The binder covers a surface made mostly of loops and a helix on its target, a peptidoglycan peptidase from a Flavobacteriales bacterium. The starting design is a minibinder of 68 residues with two main helices.

Target sequence: MGKYLCICIFFASCTSNFNLKDGDFLFQDLDSSELCEAIEAVTNGYKGSNLSHVGLVTKQNNEVLVIEAIPPEIVLTPLDTFLNRSKDCNGNPKVIVGRLKNEFKSNIEASINYCLKRIGNKYDFEFIFNNNSMYCSELIYNSFNNEQIFKAQPMIFEDPNNEKITKIWQEYYLSINKPIPHNKLGVNPGLMSISNAIEIVHIYGHPSGYEPKN

Starting binder: GPTRAELRARWQGYLAEIQARARQIQRNFPRLFNADGTVKPPGKAVPAQLFLKFADWIADLQRWIRDV

The predicted pose of the binder on its target:
């Protein structure tokens, strides 16, 4: 009888962890809603990973925290809370870790300070720059302010080979009573995950679409 | 750092805005909602899903305002 109770207790967590550093990027595959799937389907992330979210690591008083823009506002989230939010079929966090290459590491302190000053600022549901709010990748993009690290691109909301994606975005912007911001500059977690300025240094679990071999 | 009164005022402003956005969805897509304002099953259409996310954020903000 006691041995079955002990087994349940041991599923809590593994503390033998990858050592995260200030300025690490946590690229995340959030839930499987149709909206998240539409965001993920157009991102073409690291090794085919479908990524819809990103946070920035900061270590404070021996605690690993994540600065992130996630509705309703920019927050500072404990690492375990961030990692446990979305898990693959093996129970592992759907999170991939990016790290700046050495030539860009001098930007990290300024970026973290930028993000910390914006805790409490509103989340951007419209996905446009310069509207008094920020979405997840926008916060991090703005915090580095360096096109050699992350480059903004015109946003594409239509896929001629997949009308489902086009329809999801049409319904989204109709729901918020706004025009689709065709070709406005933006950033997304998928493209950030394959930036030439970063290396992928750890994989906690497998986002959908992840193909480790190919 | 912000005071408790500043946090409460900030969160009350966000709550009012998100509530207004949720009501906008109900007005624009009345066929997706029951008479009591809840989402009709199966609730998979994008406007219904966005409404449900707004409802979750409304609940979070209400709790934060209560606990500050």
């Amino acid at each position: 009888m006691g041995k079955y109770l002990c087994i349940c207790i041991f599923f809590a967590s593994c503390t033998s962890n990858f050592n995260l550093k200030d300025g690490d990027f946590l690229f995340q595959d959030l839930d499987s809603s149709e909206l998240c799937e539409a965001i993920e389907a157009v991102t073409n992330g690291y090794k085919g990973s479908n990524l819809s979210h990103v946070g920035l690591v900061t270590k404070q008083n021996n605690e690993v925290l994540v600065i992130e823009a996630i509705p309703p506002e920019i927050v500072l989230t404990p690492l375990d809370t961030f990692l446990n939010r979305s898990k693959d079929c093996n129970g592992n966090p759907k999170v991939i870790v990016g790290r700046l290459k050495n030539e860009f590491k001098s930007n990290i302190e300024a970026s973290i300070n930028y993000c910390l000053k914006r805790i409490g600022n509103k989340y951007d549901f419209e996905f446009i720059f310069n509207n008094n709010s920020m979405y997840c990748s926008e916060l991090i993009y703005n915090s580095f302010n360096n096109e050699q690290i992350f480059k903004a691109q015109p946003m594409i909301f239509e896929d001629p080979n997949n009308e489902k994606i086009t329809k999801i975005w049409q319904e989204y912007y109709l729901s918020i009573n706004k025009p689709i911001p065709h070709n406005k500059l933006g950033v997304n977690p998928g493209l950030m995950s394959i930036s030439n300025a970063i290396e992928i240094v750890h994989i906690y679990g497998h986002p959908s679409g992840y193909e480790p071999k190919n | 750092g912000p005071t408790r009164a500043e946090l409460r005022a900030r969160w009350q402003g966000y709550l009012a805005e998100i509530q207004a956005r949720a009501r906008q969805i109900q007005r624009n897509f009345p066929r997706l909602f029951n008479a009591d304002g809840t989402v009709k099953p199966p609730g998979k259409a994008v406007p219904a899903q966005l409404f449900l996310k707004f409802a979750d954020w409304i609940a979070d903000l209400q709790r934060w305002i209560r606990d500050v």

All structures and outcomes here are computed predictions, not measurements. Each variant is built on and compared with the current lead, initially the starting design.

## Variant 1

Q: Is mutating aspartate 56 to threonine predicted to harm binding?

A: Yes, it is predicted to be deleterious. Asp56, in the binder's second helix, has no steady contact with the target, yet the variant cannot be placed confidently. The contacts do not explain this.

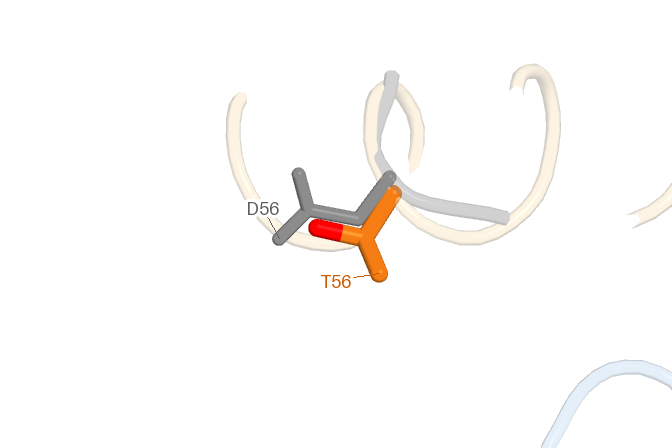
Aspartate 56 to threonine, with the old side chain gray and the new one orange; target residues, blue in other close-ups, are too distant to draw. Here and below, any dashes link polar atoms that lie close in one sampled model; the description keeps to bonds found in a majority of the models.

## Variant 2

Q: What is the expected effect of leucine 61 to phenylalanine?

A: It is expected to diminish binding greatly. Leu61, in the second helix, rests against the target's Pro72, and with phenylalanine no reliable pose emerges. A larger, rigid ring may not fit there.

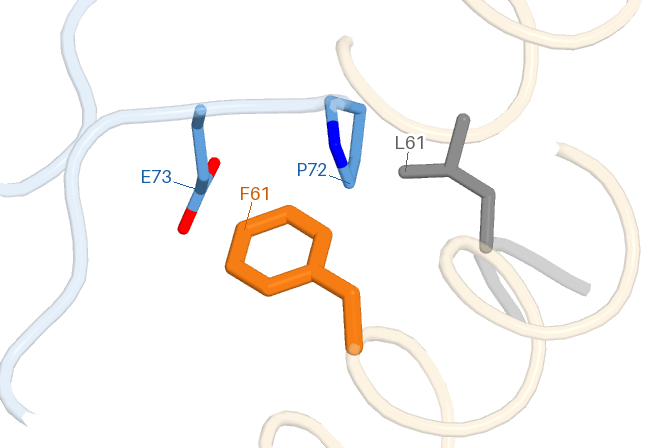
Leucine 61 to phenylalanine, laid onto the earlier design's pose, with target Pro72 and Glu73.

## Variant 3

Q: Would you expect tyrosine 14 to phenylalanine to help the binder engage the target?

A: No, it should hinder engagement severely. Tyr14, in the first helix, lies against the target's Glu73 and Lys122 and hydrogen bonds to the backbone of Gly120 and Lys122. Phenylalanine lacks only the hydroxyl yet leaves the pose uncertain, suggesting that those bonds anchor the binder.

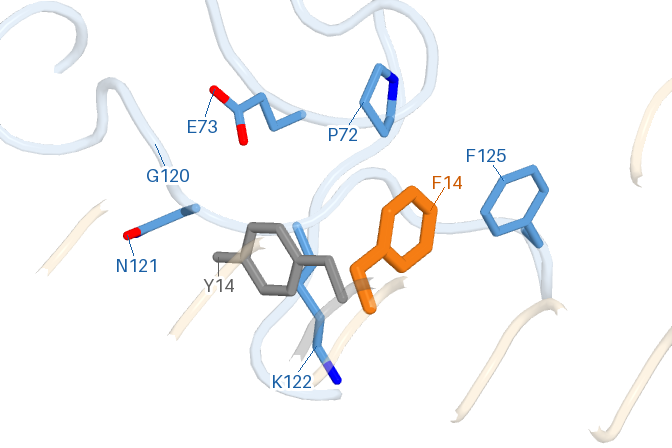
Tyrosine 14 to phenylalanine, with target residues including Glu73, Gly120 and Lys122.

## Variant 4

Q: Is phenylalanine 54 to tyrosine deleterious to predicted binding?

A: Yes, it is deleterious in the model. Phe54, in the second helix, meets the target's Phe125, whereas the variant has no dependable placement. A hydroxyl may be unwelcome in this nonpolar contact.

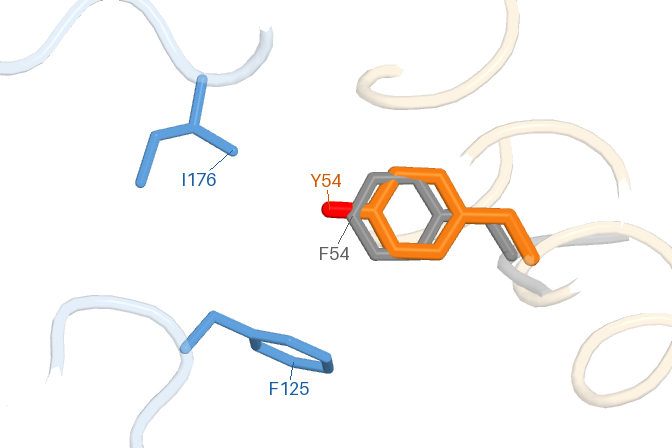
Phenylalanine 54 to tyrosine, with target Phe125 and Ile176.

## Variant 5

Q: In short, how is tryptophan 57 to phenylalanine expected to affect binding?

A: It is expected to diminish binding. Trp57, in the second helix, covers the target's Pro71 and Phe125, and the variant's pose is unreliable. Keeping an aromatic ring is apparently not enough to preserve the fit.

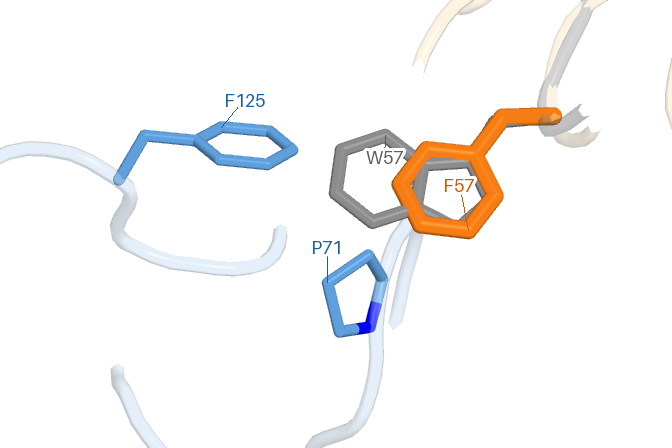
Tryptophan 57 to phenylalanine, with target Pro71 and Phe125.

## Variant 6

Q: Would you expect lysine 44 to arginine to aid engagement?

A: No, predicted engagement is about the same. Both side chains are positive and only graze the target's Glu34 from the binder's loop. The lead keeps lysine.

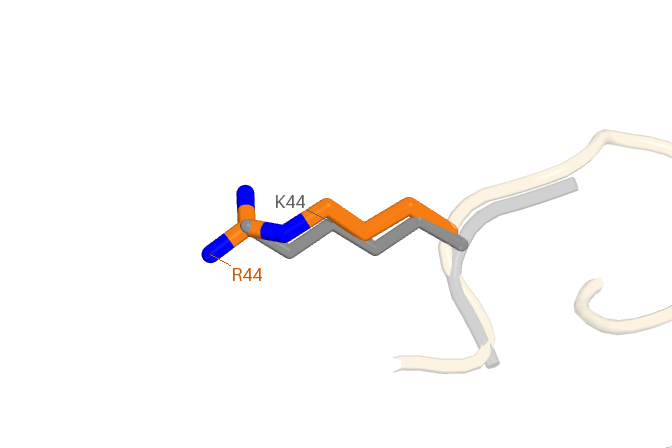
Lysine 44 to arginine, with no target residue near enough to draw.

## Variant 7

Q: Does the model find arginine 10 to histidine deleterious?

A: Yes, strongly so. Arg10, in the first helix, lies against the target's Gly120, while histidine gives no trustworthy pose. Shorter and mostly uncharged, it may lack the reach or charge for this spot near the target's Glu73.

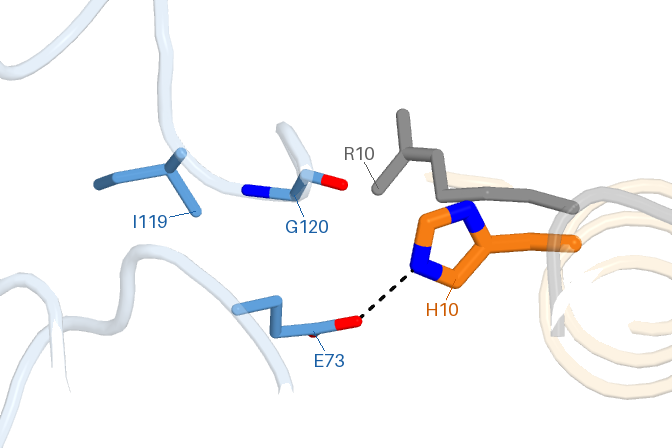
Arginine 10 to histidine, with target Glu73, Ile119 and Gly120.

## Variant 8

Q: What is expected from tryptophan 11 to leucine together with phenylalanine 29 to tyrosine?

A: Predicted binding falls sharply. Trp11, in the first helix, hydrogen bonds to the target's Glu73, which a leucine side chain cannot do. Phe29, in the binder's loop, rests on the target's Leu174 and Ser175, where tyrosine would add polarity. The variant has no clear pose, and either mutation could be responsible.

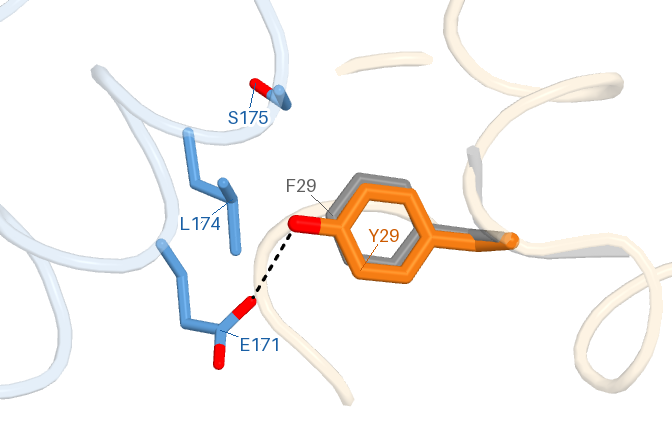
Phenylalanine 29 to tyrosine, with target Glu171, Leu174 and Ser175.

## Variant 9

Q: Should proline 47 to methionine help the binder engage?

A: No, it is predicted to hinder engagement greatly. Pro47, early in the second helix, only brushes the target's Glu171 and Ser175, yet methionine leaves the placement in doubt. Proline's compact, rigid ring may matter more than its contacts.

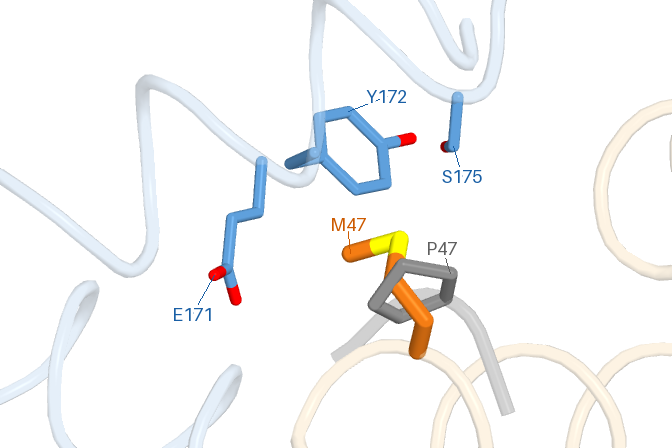
Proline 47 to methionine, with target Glu171, Tyr172 and Ser175.

## Variant 10

Q: Is glutamate 17 to methionine predicted to be deleterious?

A: Yes, severely. Glu17, in the first helix, lies along the target's Lys122 and forms a salt bridge with it. Methionine is similarly long but yields no convincing pose, which points to the lost charge.

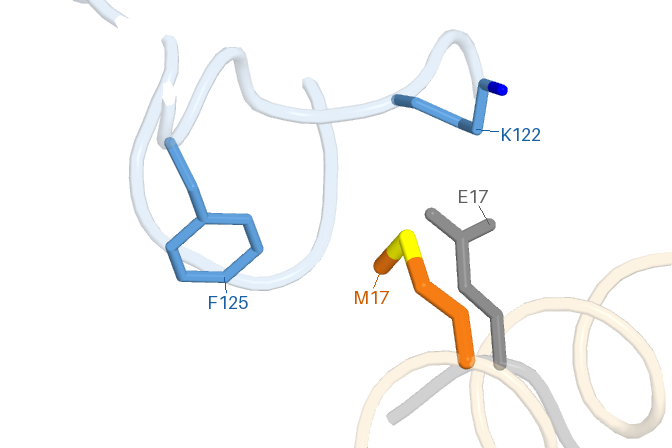
Glutamate 17 to methionine, with target Lys122 and Phe125.

## Variant 11

Q: What effect on binding is expected from glutamate 17 to tyrosine?

A: A large reduction is expected. Tyrosine offers a ring and a hydroxyl but no salt bridge to the target's Lys122, and the pose is again uncertain. Both replacements suggest that this position needs negative charge.

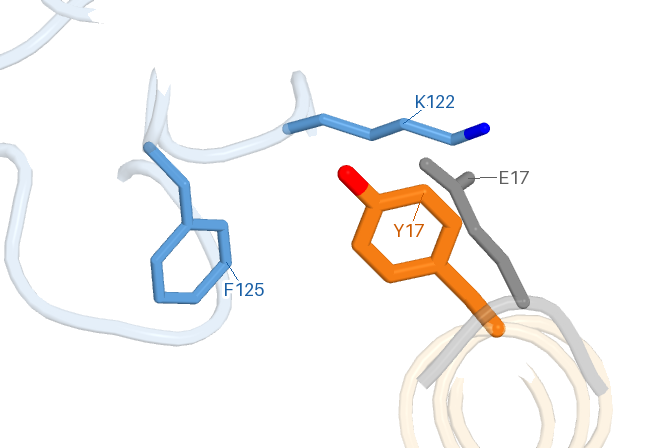
Glutamate 17 to tyrosine, with target Lys122 and Phe125.

## Variant 12

Q: Would you expect tyrosine 14 to glutamate, with isoleucine 25 to methionine, to help engagement?

A: No, the pair should hinder it greatly. Glutamate removes the ring and hydroxyl that Tyr14 presents to the target's Gly120 and Lys122. Methionine replaces a branched first-helix side chain resting on the target's Ser175. No firm pose results. Variant 3 makes losing Tyr14 a plausible cause, but the mutations are not separated.

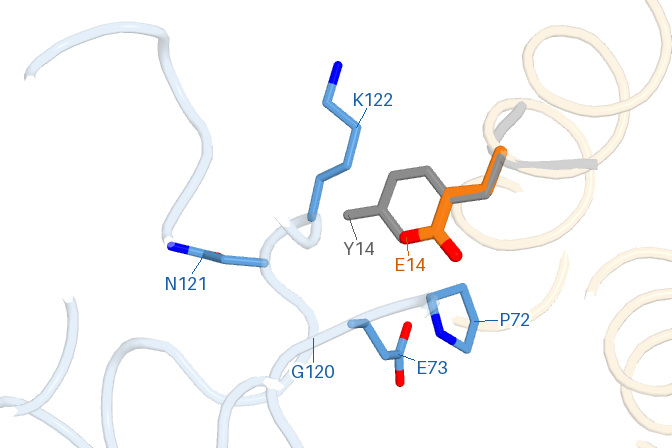
Tyrosine 14 to glutamate, laid onto the earlier design's pose, with target residues including Glu73, Gly120 and Lys122.

## Variant 13

Q: Is tryptophan 57 to threonine, with tryptophan 64 to arginine, predicted to harm binding?

A: No, it is predicted to be highly advantageous, and both mutations enter the current lead. Thr57 keeps contact with the target's Pro71 and trades Phe125 for Pro72. In the same helix, Trp64 lay against the target's Pro72 and Glu73; Arg64 still meets Pro72 and forms a salt bridge with Glu73.

Elsewhere, the binder's Gln49 now touches the target's Glu34 and hydrogen bonds to its backbone, while the binder's Glu17 loses its packing against Lys122 but keeps the salt bridge. Pairing opposite charges plausibly helps, though neither mutation can be credited alone.

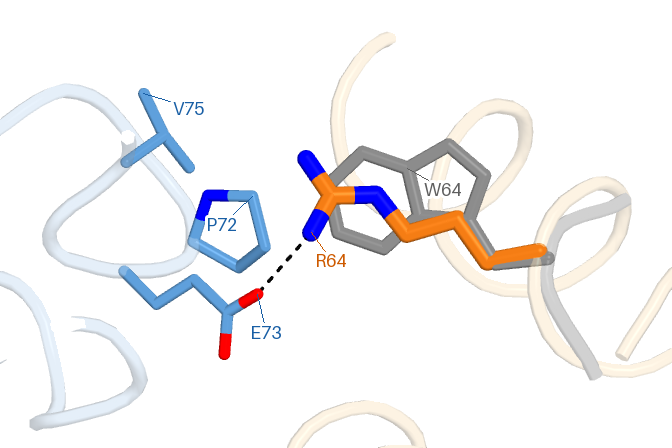
Tryptophan 64 to arginine, with target Pro72, Glu73 and Val75.

## Variant 14

Q: Briefly, what is the expected effect of isoleucine 18 to tyrosine?

A: It is expected to enhance binding, and this variant becomes the current lead. Ile18, in the first helix, touches only the target's Phe125, while Tyr18 also reaches Pro71 and Pro72. Aromatic rings pack well against prolines, and this one may use room vacated by Trp57. The gain comes even though the binder's Arg21 loses its salt bridge to the target's Glu126 and Gln49 loses its contacts with Glu34.

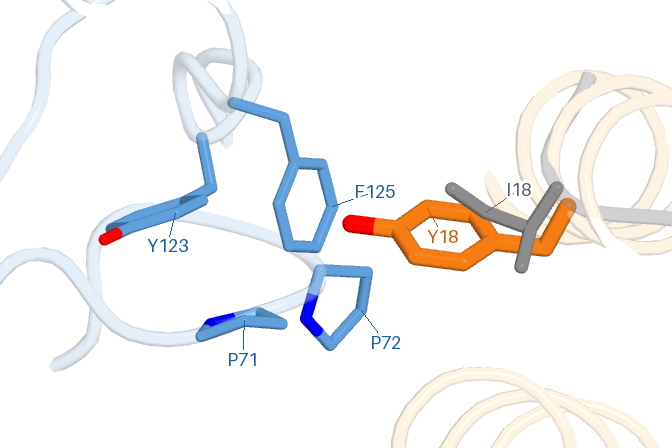
Isoleucine 18 to tyrosine, with target Pro71, Pro72, Tyr123 and Phe125.

## Variant 15

Q: Would you expect arginine 31 to glutamate, with valine 46 to isoleucine, to aid engagement?

A: No, predicted engagement is essentially unaffected, and neither mutation is kept. Position 31, in the binder's loop, makes no lasting target contact with either charge. In the second helix, Ile46 meets the target's Ile168, Glu171 and Tyr172 just as valine does, although the binder's Pro47 stops packing against Glu171.

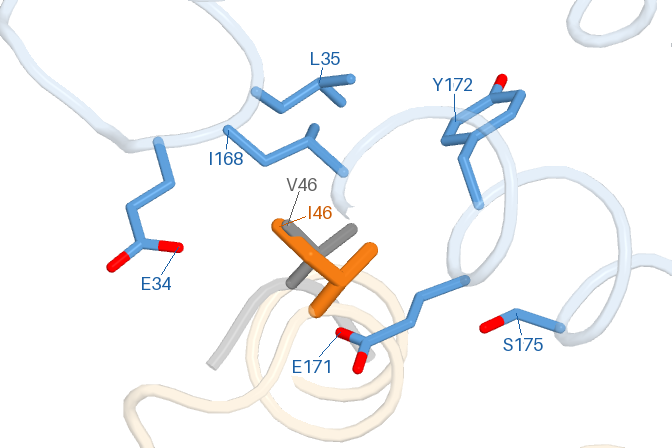
Valine 46 to isoleucine, with target residues including Ile168, Glu171 and Tyr172.

## Variant 16

Q: Is tyrosine 18 to glutamine, with proline 47 to tyrosine, deleterious to modelled binding?

A: Yes, highly deleterious in the model. Glutamine removes the ring lying across the target's Pro71, Pro72 and Phe125, and bulky tyrosine replaces the proline against its Glu171. The pose becomes unreliable. Variants 9 and 14 suggest that both mutations could contribute.

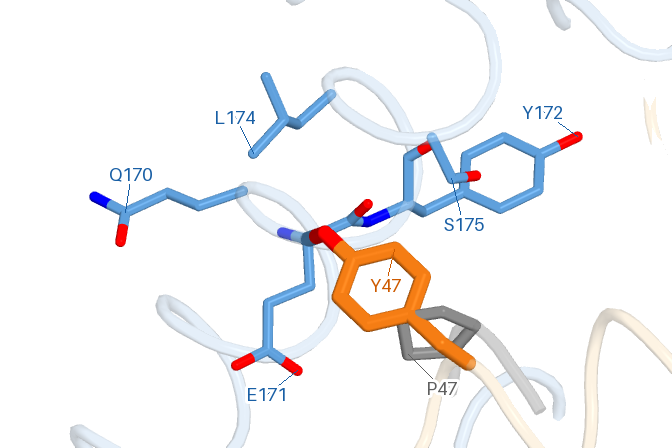
Proline 47 to tyrosine, with target residues including Glu171, Tyr172 and Ser175.

## What this target wants

The best design is variant 14, which carries tryptophan 57 to threonine, tryptophan 64 to arginine and isoleucine 18 to tyrosine. It has a confidently modelled interface and is predicted to bind far better than the start.

Final binder: GPTRAELRARWQGYLAEYQARARQIQRNFPRLFNADGTVKPPGKAVPAQLFLKFADTIADLQRRIRDV

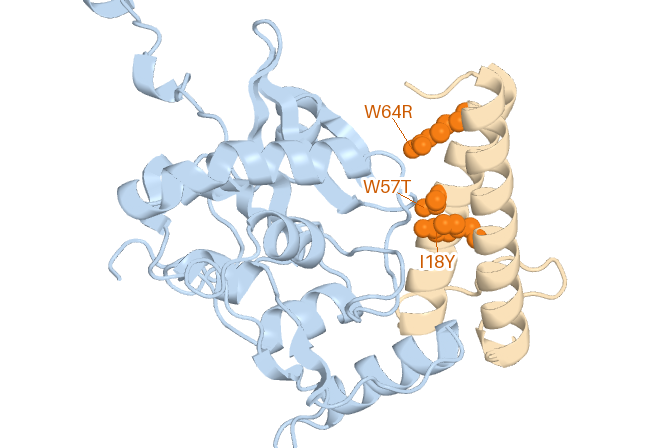
The final complex, with the target pale blue, the binder pale orange and the changed side chains as orange spheres.

The predictions favor polar partners for the target's Glu73 and Lys122. In the final model, the binder's Arg10 and Arg64 form salt bridges with Glu73, and Trp11 hydrogen bonds to it. The binder's Glu17 supplies negative charge to Lys122, and Tyr14 bonds to the target backbone at Gly120 and Lys122.

Over the target's Pro71, Pro72 and Phe125, they favor fitted, largely nonpolar packing from the binder's aromatic Tyr18 and Phe54, Leu61 and small Thr57, the last tested only alongside Arg64. Along the target's helix from Ile168 to Ser175, the binder uses nonpolar Ile25, Phe29, Val46, Pro47 and Leu50, plus a hydrogen bond from Asn28 to the backbone of Leu174.

The predictions argue against removing the binder's hydroxyl at 14 or charge at 17, and against histidine at 10, bulkier residues at 47, tyrosine at 54, threonine at 56, and phenylalanine at 57 or 61.